# A nanobody against a cytochrome c domain-containing protein

The target was a cytochrome c domain-containing protein from Pseudomonadota.

Target sequence: MGFTTRLRPLTVSLLLFSATAIQAEIPSPDSDESIAKGSELYMHFCTECHGKDGRALMDVISDATDLTDPDVYYNGSTREDIYRSISDGAGVGMPPWKTQLSDEQDIWHLVNFIRSLWTEEQRSAQ

Starting nanobody (numbered sequentially, like the target): QVQLAETGGGLVQPGGARTLSCAASESISSFQMIGWYRQAPGKPRELVAEITGVDYANYGDSLKGRFTISRDNAANTVNLQMNNLAPEDTALYYCNAFAFVNREARDYWGQGTQVTVSS

Here is the predicted structure of the unmutated complex.
Amino acid sequence: MGFTTRLRPLTVSLLLFSATAIQAEIPSPDSDESIAKGSELYMHFCTECHGKDGRALMDVISDATDLTDPDVYYNGSTREDIYRSISDGAGVGMPPWKTQLSDEQDIWHLVNFIRSLWTEEQRSAQ
Amino acid sequence: QVQLAETGGGLVQPGGARTLSCAASESISSFQMIGWYRQAPGKPRELVAEITGVDYANYGDSLKGRFTISRDNAANTVNLQMNNLAPEDTALYYCNAFAFVNREARDYWGQGTQVTVSS
């Protein structure tokens, strides 16, 4: 008794998983999501010195920068300048935040929020 | 126009508890910060508690962990649980909301609710 078995070719697909490097992207300056995340961080960590509105008008003991005026920033007002000022500190009154804001994207969210306090003309000049 | 309405004030005995509630005429998620300030007679207005959209909370220094702020998105309210109340907590309690509207800072204030702790 011979049974003819249909041979179906078993195609073993070689699953080559390409390991794509996952890199944290710098958030777009105009991302509403990034600005909203930055606002949350700002309201929790930054308002004691800079005020809720960023103008630093709250207290005579504060030397905090008016964040609404990019012309007065101690270390300059490019996105990278603001990042460094938050991460590494600025002068004697702005401490480094890199240990408390260890996710680098959070500092970029703060940068995007701070820039959202500027006029459209001010943002275009940077 | 944003309106904030406080409820829950009144007379309370020392050691007692009370919950204040702030109802907003707009979604509370539209504010960057919403919370409570208080003013006792002859004193400056001071922060009691405030909360962000993702529940980061800031508290005034003088509260000794007795107060808890929370958000109720379903009721559209921000609530202040006050425990172990003492005569020094007697004050007019104000709801405050802060937002940017067209990139301009706006503060909104309720009319306040009186909390009186008997001495």

None of these binders was made or tested; all structures and binding effects were predicted.

## CDR2 and the target's Glu40 and His44

The first mutation, Y56L, replaced a CDR2 tyrosine that rested against the target's Glu40 and His44. Relative to the starting parent, the mutant was predicted to bind worse. Leu56 touched only His44, so lost contact with Glu40 may have been the cost here.

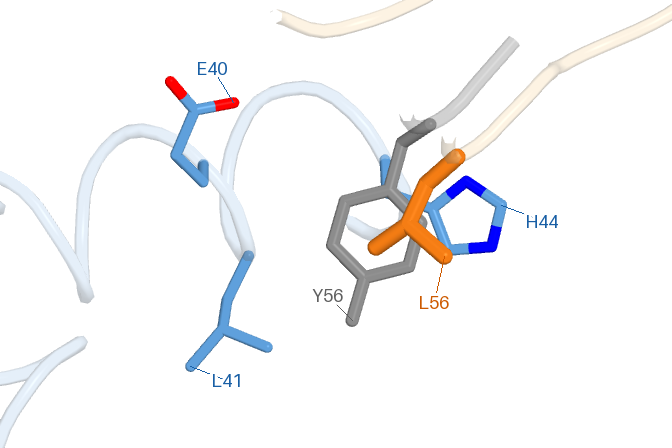
Y56L near the target's Glu40, Leu41 and His44, with the old side chain gray, the new one orange and target residues blue. In every panel, a dashed line is a polar contact in that particular model; the text goes by what most predictions agree on, which may be fewer bonds.

V54A shortened a CDR2 valine that lay against the target's Glu40 and hydrogen-bonded to it through the backbone. Per the model, it enhanced recognition, and the mutant became the parent. Ala54 kept both interactions, leaving the gain unexplained.

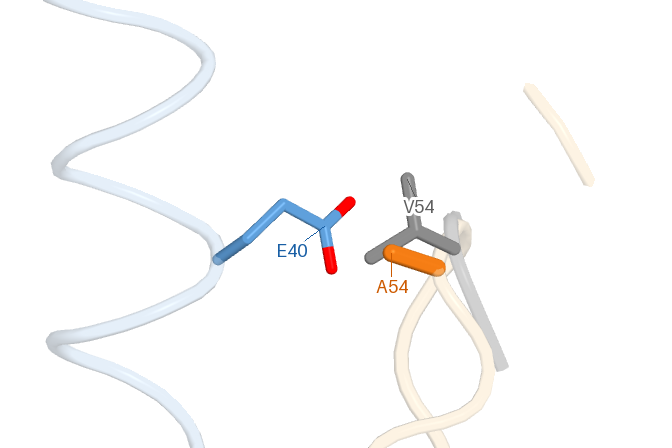
V54A beside the target's Glu40.

Y56L returned with F100L in CDR3. Tyr56 had touched the target's Glu40 and His44, and Phe100 its Asp53, Phe113 and Leu117. The pair increased predicted affinity and was carried forward. Leu56 now reached both of tyrosine's partners. Leu100 gave up Leu117, while the binder's Arg103 left the like-charged target Arg123 and settled against Leu117 and Trp118. That rearrangement plausibly helped, but neither mutation was tried alone on this parent.

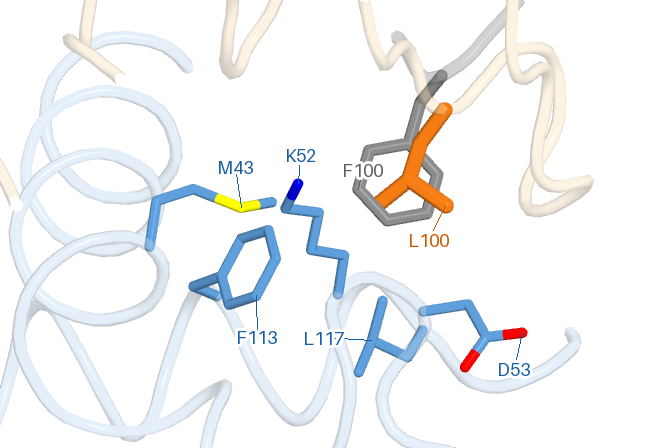
F100L among the target's Asp53, Phe113 and Leu117.

## The surface around the target's Met43 and Asp53

F98I replaced a CDR3 phenylalanine that spanned the target's Met43, Lys52 and Asp53. The mutant was predicted to engage the target far less strongly than the parent. No reliable complex emerged, suggesting that a shorter, branched side chain could not cover the surface that the flat ring had.

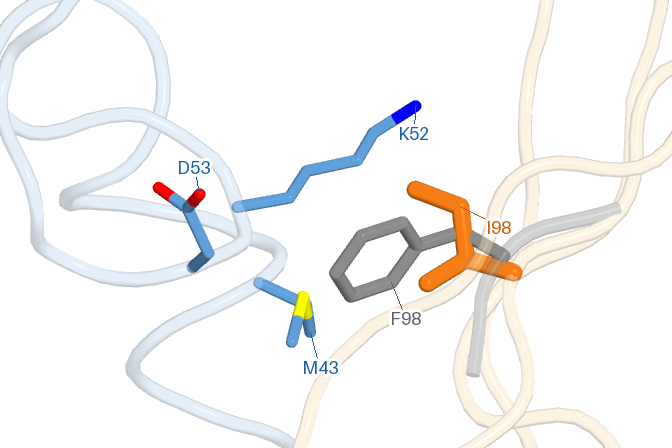
F98I laid onto the parent's pose, near the target's Met43, Lys52 and Asp53.

The next mutant combined T52S, at a CDR2 threonine hydrogen-bonded to the target's Glu40, with F98M, at the same ring. It was computed to be much the weaker binder, and its placement was uncertain. Serine retains a hydroxyl and methionine is hydrophobic, so shape may have mattered, though their effects could not be separated.

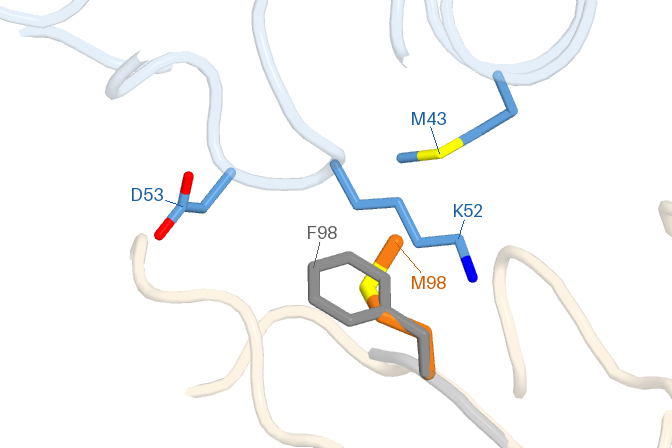
F98M laid onto the parent's pose, near the target's Met43, Lys52 and Asp53.

## Where CDR2 and CDR3 met the target

L56R and L100V altered the leucine against the target's Glu40 and His44 and the one against its Asp53 and Phe113. Together they badly hurt predicted binding. The model found no dependable arrangement. Arginine could in principle pair with Glu40, but any such benefit apparently failed to offset the loss of one or both leucines.

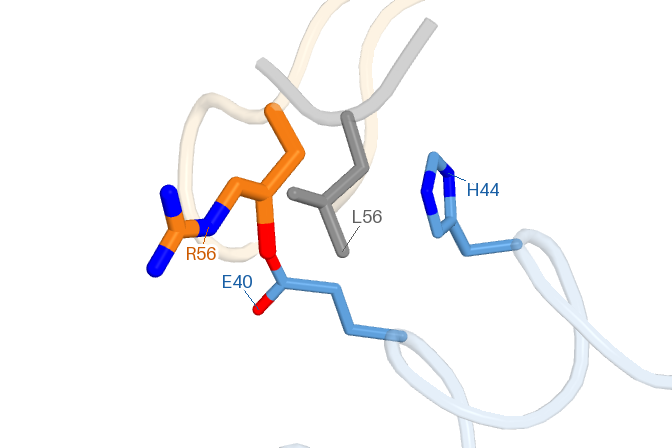
L56R near the target's Glu40 and His44.

N58Y was paired with A105G. In CDR2, Asn58 had hydrogen-bonded to the backbone of the target's Met43 and His44 and to the His44 side chain; in CDR3, Ala105 had touched the target's Asp53. Relative to the parent, predicted binding was far worse. Tyr58 still bonded to His44 but lost the backbone bonds, and Gly105 only grazed Asp53. The binder shifted, pulling its Gly53 and Leu56 off Glu40 and its Phe98 off Met43. The bulky ring may have displaced it, although glycine could also have loosened CDR3.

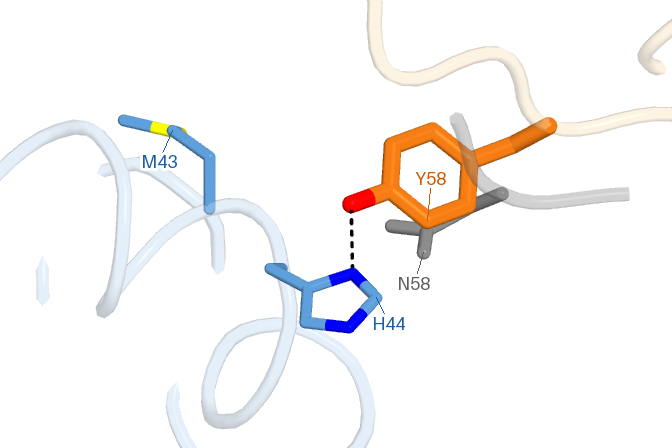
N58Y near the target's Met43 and His44.

L56M came with R103H. Leu56 had lain against the target's Glu40 and His44, and Arg103 along its Leu117, Trp118 and Thr119. Per the model, the pair impaired recognition. Met56 kept leucine's partners, whereas His103 traded arginine's packing for a hydrogen bond to the backbone of the target's Ser116. The binder's Asn58 also stopped packing against His44. Losing arginine's long reach seemed the likelier cause.

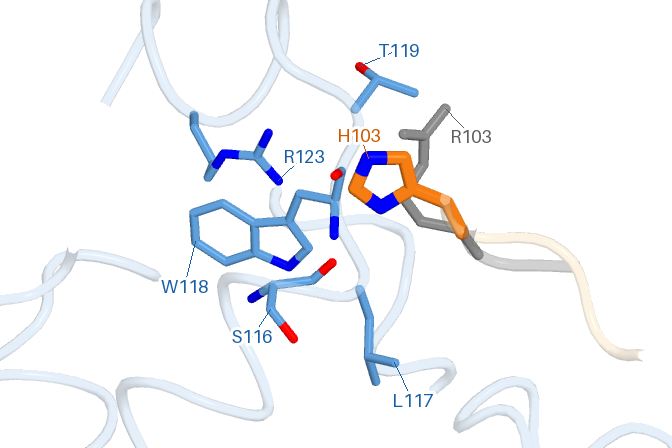
R103H near the target's Ser116, Leu117, Trp118, Thr119 and Arg123.

L56Y restored tyrosine beside the target's Glu40 and His44, while N58T removed the amide bonded to its Met43 and His44. The changes decreased predicted affinity. Tyr56 kept leucine's contacts and added the target's Leu41, but Thr58 merely brushed His44. Extra packing apparently did not compensate for the missing hydrogen bonds.

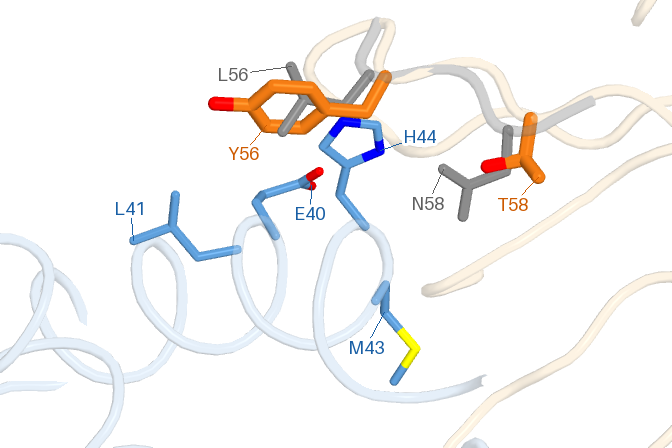
L56Y and N58T near the target's Glu40, Leu41, Met43 and His44.

L100V and A105P both lay in CDR3, where Leu100 had touched the target's Asp53 and Phe113, and Ala105 its Asp53. The mutant was predicted to engage far less strongly than the parent. Pro105 still met Asp53, and the binder's Arg103 gained hydrogen bonds to the target backbone from Ser116 to Trp118, but Val100 held no lasting contact. Valine was probably too short, though proline may also have distorted the loop.

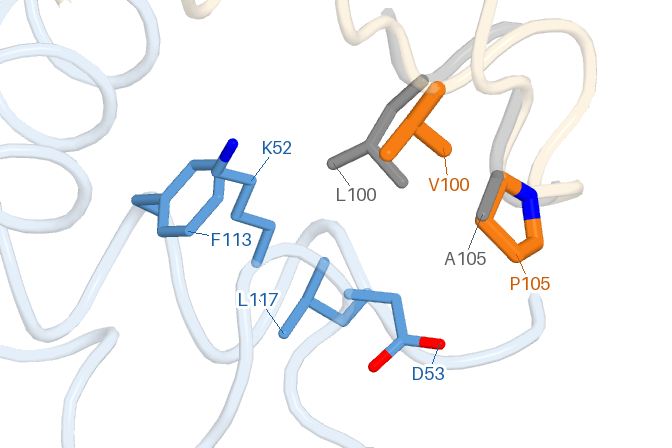
L100V and A105P near the target's Lys52, Asp53, Phe113 and Leu117.

## Around the target's Met43, Lys52 and Glu40

F98Q put a polar amide in place of the ring across the target's Met43, Lys52 and Asp53. This mutant was computed to be a far weaker binder. It had no trustworthy docking position. Although glutamine can hydrogen-bond to charged residues, the site seemed to need a broad nonpolar face.

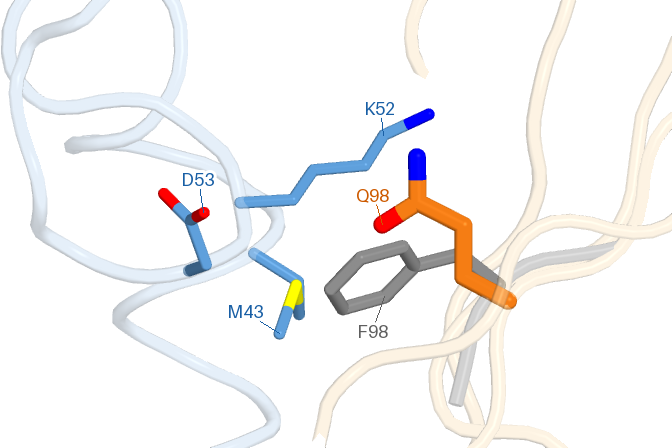
F98Q laid onto the parent's pose, near the target's Met43, Lys52 and Asp53.

G53L and N96R enlarged a CDR2 glycine whose backbone bonded to the target's Glu40 and a CDR3 asparagine that skimmed its Lys52. The combination severely hurt predicted binding. No convincing complex formed in the model. Leucine may have been too bulky, or arginine may have repelled Lys52.

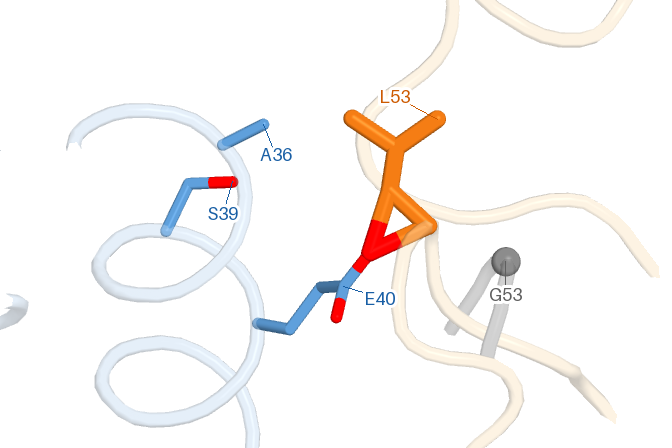
G53L near the target's Ala36, Ser39 and Glu40.

M33L, at a CDR1 methionine against the target's Met43 and Lys52, was joined by G53P, at the glycine bonded to its Glu40. Relative to the parent, predicted binding was better, and both mutations were kept. Leu33 preserved methionine's contacts. Pro53, lacking a backbone NH, lost the hydrogen bond and scarcely reached Glu40, and the binder's Asn58 no longer packed against the target's His44. The contacts did not explain the gain; either less flexible residue might have steadied its loop.

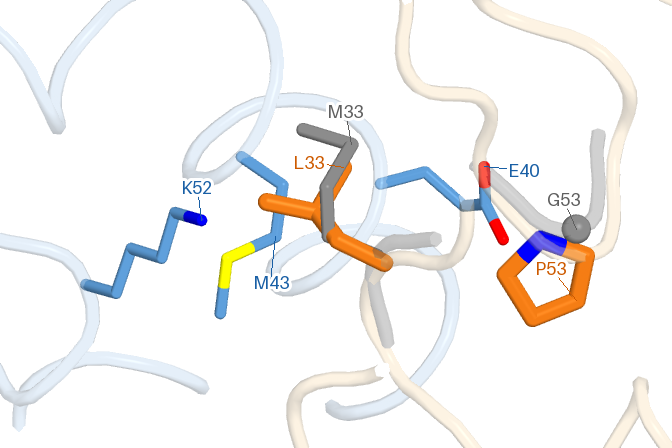
M33L and G53P near the target's Glu40, Met43 and Lys52.

L33F and A57G replaced the new leucine on the target's Met43 and Lys52 and a CDR2 alanine just touching its His44. Per the model, they greatly impaired recognition. The binder could not be placed reliably. A ring may have crowded the space beside the binder's Phe98, or glycine may have slackened CDR2.

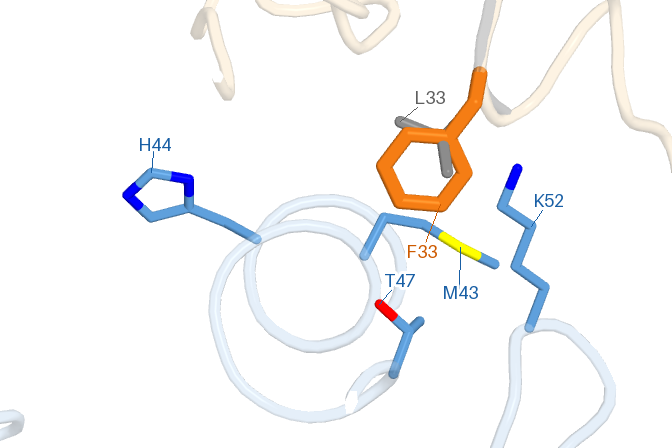
L33F laid onto the parent's pose, near the target's Met43, His44, Thr47 and Lys52.

T52N accompanied A105K. Thr52 had both bonded to and packed against the target's Glu40, while Ala105 now only brushed its Asp53. The changes sharply decreased predicted affinity, leaving the complex ill-defined. Asparagine may have misplaced the hydrogen-bond donor, or lysine may not have fitted despite the nearby negative charge.

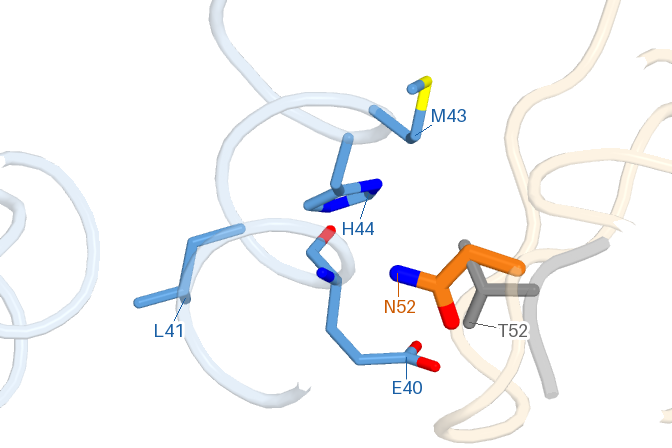
T52N laid onto the parent's pose, near the target's Glu40, Leu41, Met43 and His44.

L56M was then tried alone, at the leucine against the target's Glu40 and His44. The mutant was predicted to engage about as strongly as the parent, which was retained. Met56 kept both contacts. This tolerance pointed to R103H as the liability in the earlier pair, although the parent had since changed.

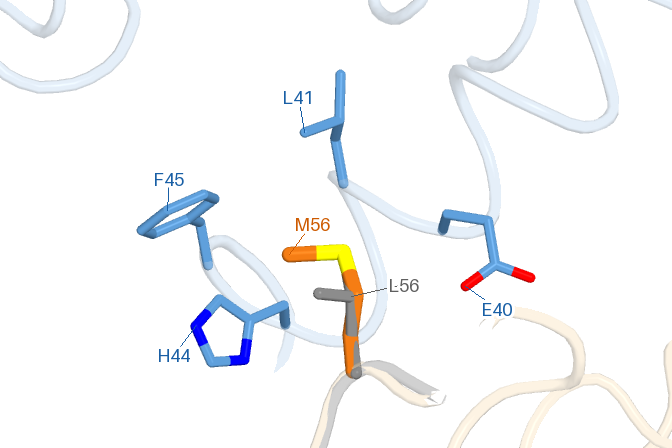
L56M near the target's Glu40, Leu41, His44 and Phe45.

F98L placed leucine where the ring met the target's Met43, Lys52 and Asp53. It was computed to be by far the weaker binder, with no credible bound position. As with isoleucine and methionine, hydrophobicity alone was evidently insufficient.

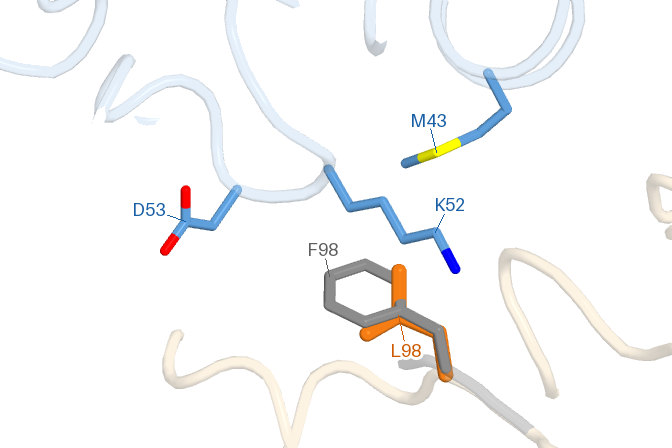
F98L laid onto the parent's pose, near the target's Met43, Lys52 and Asp53.

## What the target wanted

The best design carried M33L, G53P, V54A, Y56L and F100L. It had a confidently modelled interface and was predicted to bind far better than the starting nanobody.

Final sequence: QVQLAETGGGLVQPGGARTLSCAASESISSFQLIGWYRQAPGKPRELVAEITPADLANYGDSLKGRFTISRDNAANTVNLQMNNLAPEDTALYYCNAFALVNREARDYWGQGTQVTVSS

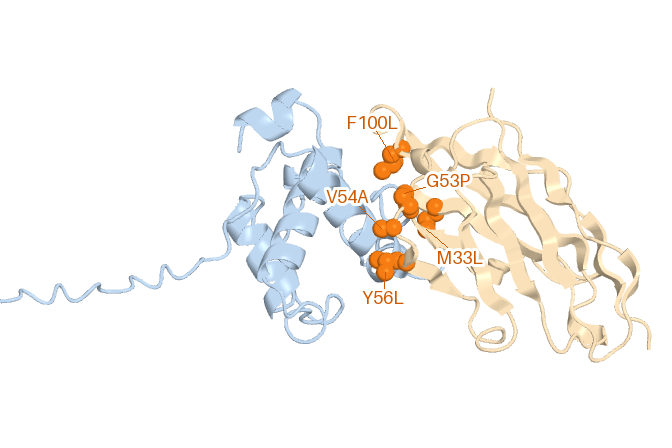
The final complex, with the target pale blue, the binder pale orange and side chains that differ from the start as orange spheres.

The predictions most clearly favored the binder's Phe98 across the target's Met43, Lys52 and Asp53; every replacement, none of them aromatic, fared far worse. Beside it, Leu33 suited Met43 and Lys52. The binder's Gln32 on Met43, and its Tyr37 hydrogen bond and Glu50 salt bridge to Lys52, were present at both start and finish but were never varied.

In CDR2, the predictions favored Thr52 and a small Ala54 bonding to the target's Glu40, leucine or methionine at 56, and Asn58 bonding to the target's Met43 backbone and His44. Proline was accommodated at 53. In CDR3, they favored Leu100, long enough to reach the target's Phe113, and Arg103 lying along its Leu117 to Thr119.

Beyond replacing Phe98, the evidence on what to avoid came mostly from paired mutations and was less certain. It argued against changing Thr52, Asn58 or Ala105, shortening 100 or 103, putting bulky groups at 33 or 53, and adding arginine at 56 or 96.